The starting design is a nanobody against acylphosphatase. It sits with residues from CDR1, CDR3 and the framework gathered around a tryptophan in a target loop, while CDR2 lies along that loop and CDR3 reaches over the adjoining helix. Every structure and outcome here is computed, and none comes from a binding measurement.

Target sequence: MMQCLHAFVSGRVQGVWFRQSTVETAVAHGLNGWVRNLDDGRVELMAKGNEHGLLQLEAWLSIGPKLATVAEVKSERLENTEEFDGFVII

Starting nanobody: EVQLVESGGGLVQPGRSLTLSCAASGFTISSRELGWYRQAPGKQRELVAAIDGDKANYADSVKGRFTISRDNAKNSIYLQMNSLRPEDTALYYCAADYIDRNFEIYWGQGTQVTVSS

The predicted pose of the binder on its target:
């Protein structure tokens, strides 16, 4: 079953290679979607794929890349029919 | 085509400084996250500094000694390395985040920094 994960990541998460690391992790788990920096300092993402891939991405978001300090991941699952072409930074 | 070209490496004594430069072509750096990696012989490549807009962050091993900066008009980033130590000896790479659908970091060819007496 394909689902969407919508997540917001807080902490020291910009300027730490977070977006690129998210793309690499998502692609490694067969996920499509996007990731972006928000003006308030958070990282926002949308990922679509199977449950296993989404669980792997969600677990990784709590860790982040080496330079990051993740304080909080707020996420939800959505029944979303939107199609994504690959996993991209917007 | 997309290129990242590093320069400014060399052989220096401990305690000295170097400035590395990375010129980008084929894309505009202003909306991208960029970083400096290094790889010592027999070690894994490690991210030592990253910059996204005005936000810069550093690995603990270089914090306080290294400074990453960007010049959008010259489409370039820099790494100022002060108080160099022998353990900073490595091949230093400039990197830019995802540019195309291949989901790969773009890398330069690297510039060697050797810190030795």
């Amino acid at each position: 079953m394909m689902q969407c994960l919508h997540a917001f990541v807080s902490g020291r998460v910009q300027g730490v290679w977070f977006r690129q690391s998210t793309v690499e992790t998502a692609v490694a788990h067969g996920l499509n979607g996007w990731v972006r920096n928000l003006d308030d300092g958070r990282v926002e993402l949308m990922a679509k794929g199977n449950e296993h891939g989404l669980l792997q991405l969600e677990a990784w978001l709590s860790i982040g890349p080496k330079l990051a300090t993740v304080a909080e991941v707020k996420s939800e699952r959505l029944e979303n029919t939107e199609e994504f072409d690959g996993f991209v930074i917007i | 085509e997309v290129q990242l070209v590093e320069s400014g490496g060399g052989l220096v004594q401990p305690g000295r400084s170097l400035t590395l430069s990375c010129a980008a072509s084929g894309f505009t750096i202003s909306s991208r996250e960029l970083g400096w990696y290094r790889q010592a012989p027999g070690k894994q490549r490690e991210l030592v500094a990253a910059i996204d807009g005005d936000k810069a962050n550093y690995a603990d091993s270089v914090k306080g000694r290294f400074t990453i900066s960007r010049d959008n008009a010259k489409n370039s980033i820099y790494l100022q390395m002060n108080s160099l130590r022998p353990e900073d000896t490595a091949l230093y790479y400039c990197a830019a985040d995802y540019i195309d659908r291949n989901f790969e970091i773009y890398w330069g060819q690297g510039t060697q920094v050797t810190v030795s007496s």

Numbering runs sequentially along each chain, without an antibody scheme. Binder E33, Y37, L47, A95, D97 and I105 surround target W17, and binder D52 forms a salt bridge with target R19.

## Design 1: D97L

In CDR3, D97 rests against target W17 and Q20. How does D97L affect binding?

Prediction: Unfavourably; binding suffers. No reliable pose emerges, so contacts cannot explain the loss, though a branched, greasy leucine may sit poorly beside the polar glutamine. The starting design remains the running best.

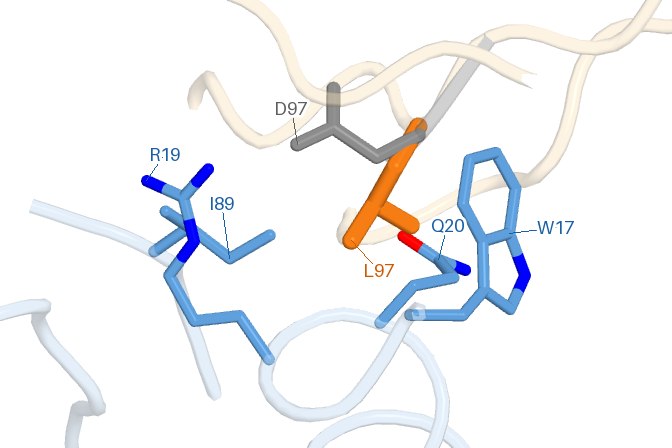
D97L near target W17, R19, Q20 and I89, with the old side chain gray, the new one orange and target residues blue. Each close-up shows one of several predicted models, with close polar atoms joined by dashes; some don't hold up in repeat predictions, and the text doesn't count them.

## Design 2: G35Y and R101N

G35 in CDR1 grazes target W17, and R101 in CDR3 just reaches target D85. What's the verdict on G35Y with R101N?

Prediction: Unfavourable, with weaker binding. The nanobody cannot be placed with confidence. Tyrosine may crowd the tryptophan, or losing arginine may remove a charge attraction, and neither edit is kept.

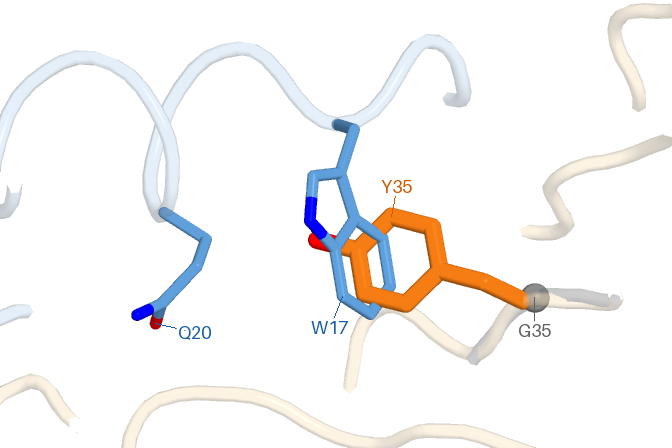
G35Y beside target W17 and Q20.

## Design 3: I105T

I105 in CDR3 lies against target W17 and Q20. Does I105T gain or lose affinity compared with the running best?

Prediction: It gains affinity. T105 trades that packing for a hydrogen bond to target E24, and binder Y37 now packs against target W17. A small hydroxyl side chain probably suits this polar face of the helix better than hydrocarbon does. I105T is carried forward.

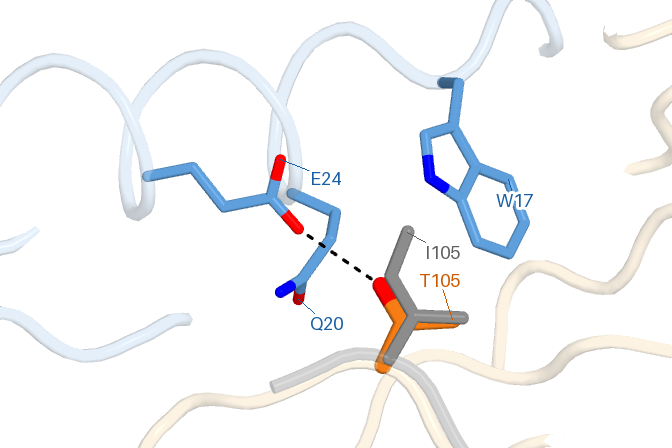
I105T with target W17, Q20 and E24.

## Design 4: E104R

E104 in CDR3 only brushes target Q20. Is the E104R variant the better binder?

Prediction: No, it is expected to be worse. R104 brushes the same glutamine, so the contacts offer no explanation. Reversing the charge may disturb CDR3 or its electrostatic surroundings, and E104 stays.

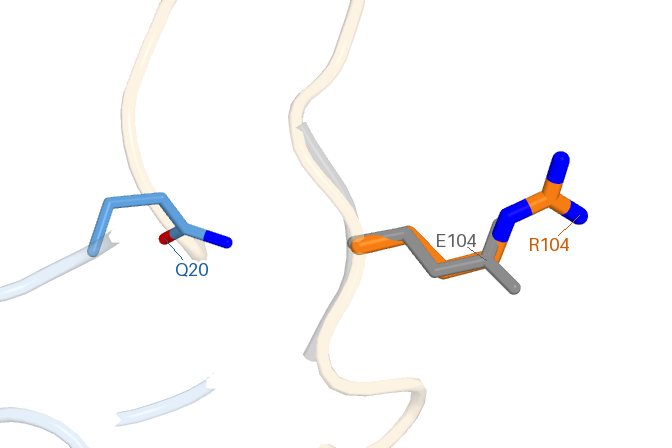
E104R beside target Q20.

## Design 5: N57S and Y58K

N57 in CDR2 lies against target R12, G15 and V16, hydrogen bonding to R12 and the backbone of Q14 and G15. Its neighbour Y58 grazes target L67. Is N57S with Y58K worth pursuing?

Prediction: No, it binds far worse, and no dependable pose is found. Serine may be too short to replace the asparagine's hold on the loop, although the new lysine could share the blame. Both edits are dropped.

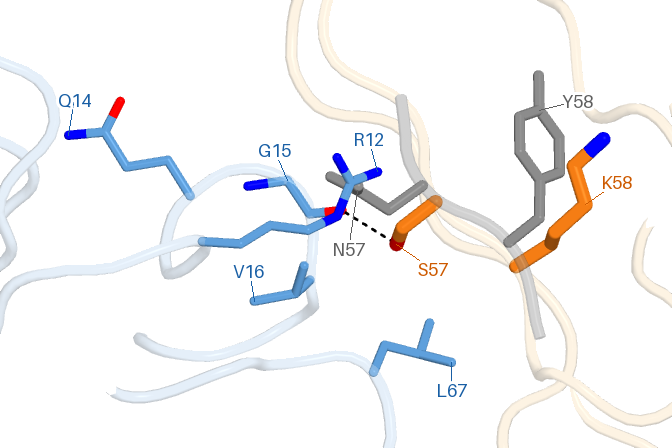
N57S and Y58K with target R12, Q14, G15, V16 and L67.

## Design 6: D97S and F103G

In the running best, binder D97 contacts target Q20 and I89. F103, also in CDR3, leans on target G86 and F87, and its backbone hydrogen bonds to target Q20. What do D97S and F103G together do to binding?

Prediction: The effect is favourable; binding improves. S97 still touches target Q20, and G103 keeps the backbone bond despite losing the ring's packing. Binder E33 shifts from target G15 and V16 to bond with the backbone of F18 and R19 and pack against R19. Smaller residues may let the nanobody settle more comfortably, though neither edit can be credited alone. Both join the running best.

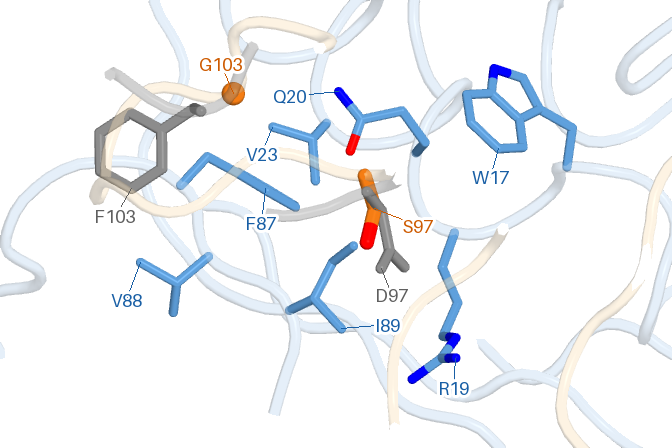
D97S and F103G among target W17, Q20, V23, F87 and I89.

## Design 7: K55Q and N102G

K55 in CDR2 packs against target Q14 and hydrogen bonds to it. N102 in CDR3 skims target V23, V27 and F87. What's the verdict on K55Q with N102G?

Prediction: Unfavourable, as binding weakens. Q55 keeps the hydrogen bond without the packing, and G102 makes no lasting contact. Binder N57 also loses its packing against target R12 and its bond to the Q14 backbone. A looser CDR2 is one plausible cause and a floppier CDR3 another. The running best stands.

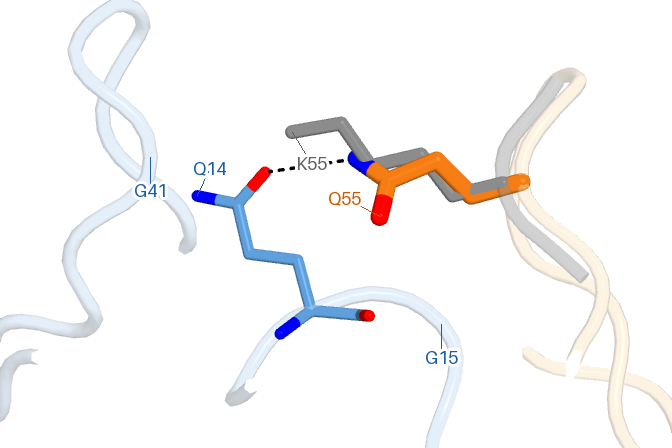
K55Q near target Q14, G15 and G41.

## Design 8: Y58R and G103Q

Binder Y58 lightly touches target L67, and binder G103 bonds through its backbone to target Q20. Does Y58R with G103Q gain or lose affinity?

Prediction: Neither; affinity is roughly conserved. R58 remains peripheral, while Q103 keeps the backbone bond and adds packing against target V23, V27 and F87. Binder N57 loses its hydrogen bond to target R12, so gains and losses may cancel. The pair is not adopted.

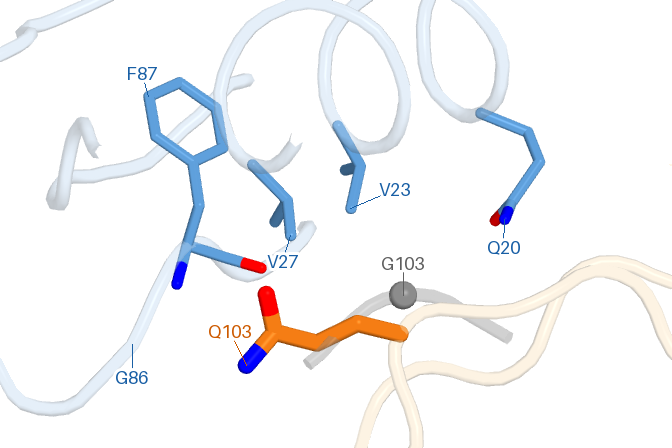
G103Q with target Q20, V23, V27 and F87.

## Design 9: I51P

I51 in CDR2 makes only glancing contact with target G15. Is the I51P variant the better binder?

Prediction: No, it comes out worse. P51 is just as marginal, but contacts shift around it. Binder E33 exchanges its packing against target R19 and its bonds to the F18 and R19 backbone for a salt bridge with R19. Binder L34 gains a backbone bond to target W17, and binder D52 meets target G15. Proline, which lacks a backbone NH, may strain the strand entering CDR2 enough to outweigh these gains. I51 stays.

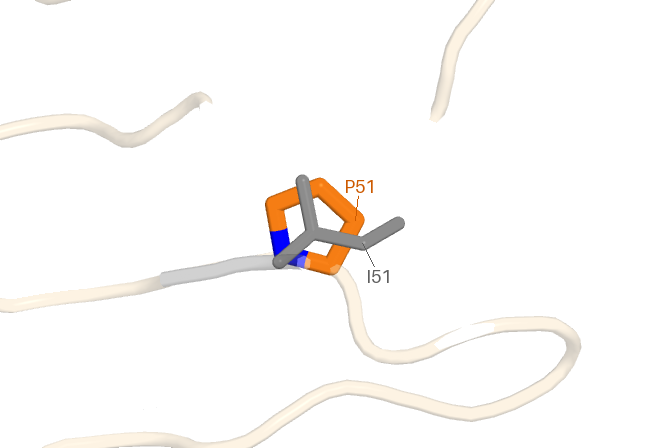
I51P, with no target residue close enough to be drawn.

## Design 10: K55F

Binder K55 offers target Q14 both packing and a hydrogen bond. Is K55F worth pursuing?

Prediction: No, it binds worse. F55 rests against the glutamine but cannot hydrogen bond to it, and the flat ring apparently gives too little in return. The edit is set aside.

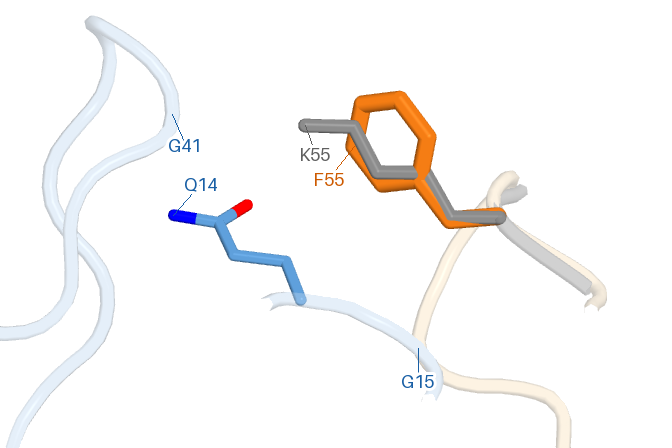
K55F near target Q14, G15 and G41.

## Design 11: S31T and S97R

S31 in CDR1 scarcely reaches target R19, while binder S97 sits against target Q20. How do S31T and S97R affect binding?

Prediction: Very unfavourably; binding suffers greatly, and the pose is uncertain. The likelier culprit is the long arginine, at a position where leucine also does poorly, but the pairing leaves that unproven. Neither edit is kept.

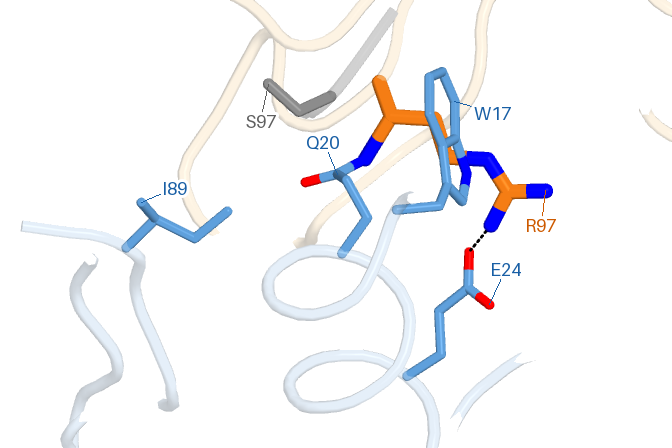
S97R with target W17, Q20, E24 and I89.

## Design 12: E33R

E33 in CDR1 hydrogen bonds to the target backbone from W17 through Q20 and packs against W17 and R19. What's the verdict on E33R?

Prediction: Strongly unfavourable, with far weaker binding and no trustworthy pose. Backbone NH groups exposed at the start of a helix make a natural site for a carboxylate. Arginine cannot accept their hydrogen bonds and probably repels target R19 too. E33 stays.

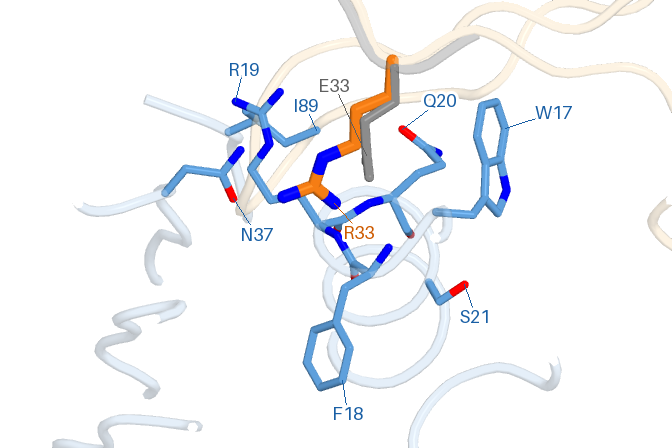
E33R beside target W17, F18, R19 and Q20.

## Design 13: K55T and G103L

Binder K55 bonds to and lies against target Q14, and the backbone of binder G103 bonds to target Q20. Does K55T with G103L gain or lose affinity?

Prediction: It loses a great deal. T55 has no stable contact, and L103 loses the backbone bond, merely skimming target Q20, V23, E24 and F87. Binder E33 slides from target F18 and R19 toward V16, and binder S97 picks up target W17. Loosening two CDRs at once may explain the size of the loss. The running best is unchanged.

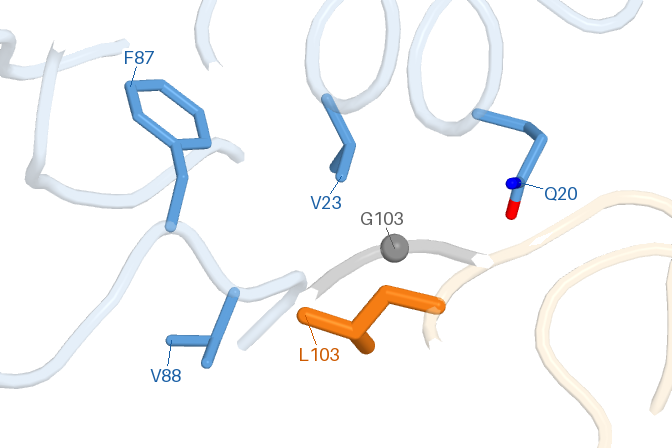
G103L with target Q20, V23, F87 and V88.

## Design 14: S97G and N102E

Binder S97 contacts target Q20, and binder N102 grazes target V23, V27 and F87. Do S97G and N102E make the better binder?

Prediction: No, it is comparable. G97 only brushes target W17 and Q20, and E102 just reaches target V27. This suggests that smallness matters more at position 97 than serine's hydroxyl does. Neither edit is carried forward.

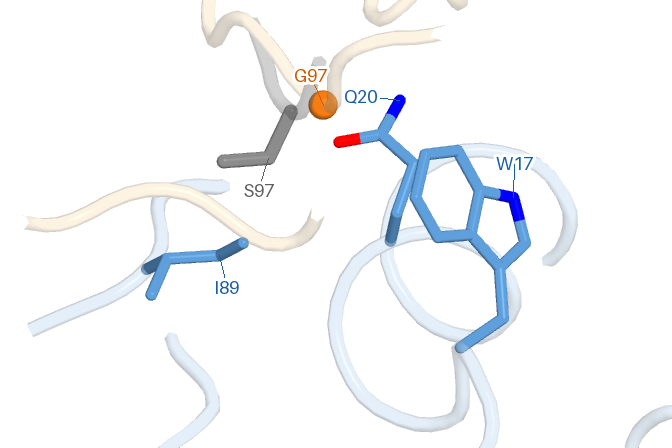
S97G near target W17, Q20 and I89.

## Design 15: L34M and K55I

L34 in CDR1 has slight contact with target W17, and binder K55 still packs and hydrogen bonds with target Q14. Is L34M with K55I worth pursuing?

Prediction: Yes, it binds better. M34 still only grazes the tryptophan, and I55 packs against the glutamine without a hydrogen bond. Binder E33 moves from target F18 and R19 back to G15 and V16, and binder S97 gains packing against target W17.

Similar shifts accompany the large loss in design 13, so they hardly explain the gain. Isoleucine may fit the loop better than phenylalanine, or methionine may adjust the nanobody's core beneath CDR1. Both edits enter the running best.

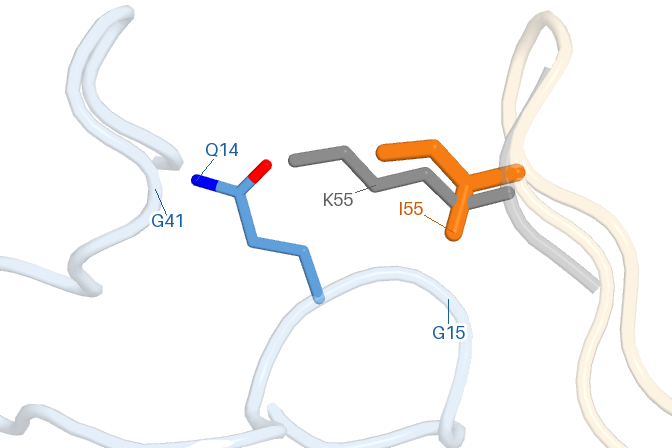
K55I near target Q14, G15 and G41.

## Design 16: R101G and E104R

Binder R101 now forms a salt bridge with target D85 and hydrogen bonds to its backbone. Binder E104 lightly touches target Q20 and E24. What is the effect of R101G with E104R?

Prediction: Unfavourable; binding suffers. G101 has no persistent contact, and R104 only brushes target Q20. The lost salt bridge is a plausible cost, but E104R is also harmful alone in design 4, so the blame cannot be divided. Both are dropped.

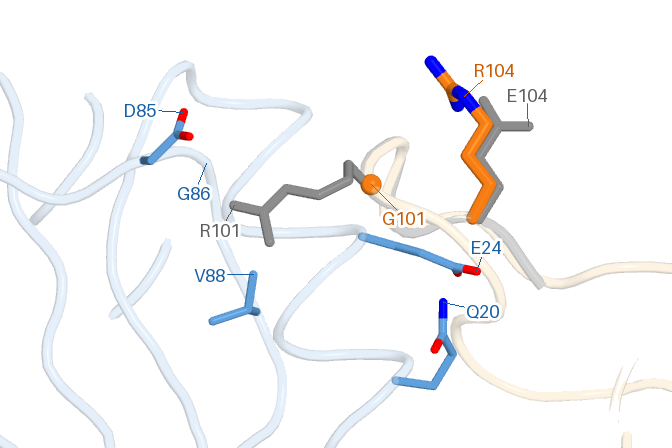
R101G and E104R with target Q20, E24 and D85.

## What does this target want?

The best overall is design 15, which carries L34M, K55I, D97S, F103G and I105T. It is predicted to bind far better than the start, with moderate confidence in the modelled interface.

Final nanobody: EVQLVESGGGLVQPGRSLTLSCAASGFTISSREMGWYRQAPGKQRELVAAIDGDIANYADSVKGRFTISRDNAKNSIYLQMNSLRPEDTALYYCAASYIDRNGETYWGQGTQVTVSS

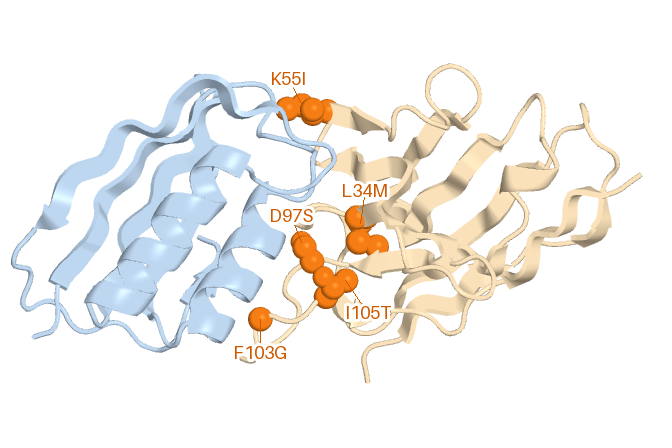
The final complex, with the target pale blue, the binder pale orange and side chains that differ from the start as orange spheres.

The predictions favour a binder that encloses target W17, here with Y37, L47 and A95, and offers polar partners to the nearby backbone. That means glutamate at binder position 33, by the start of the helix and target R19, and probably asparagine at 57, along target Q14 and G15. Binder D52 and R101 supply opposite charges to target R19 and D85, and binder Y98 covers target V88 and I89, though none of these is tested alone.

Along the helix, the predictions favour modest CDR3 side chains: threonine at 105 to bond with target E24, serine or glycine at 97, and a residue at 103 that preserves the backbone bond to target Q20, as glycine and glutamine do. Isoleucine at 55 is favoured in company with methionine at 34.

They disfavour arginine at binder positions 33 and 104, bulk at 97, proline at 51 and phenylalanine at 55. Positions 51 and 104 hardly touch the target, a reminder that a residue with little contact is not necessarily free to change.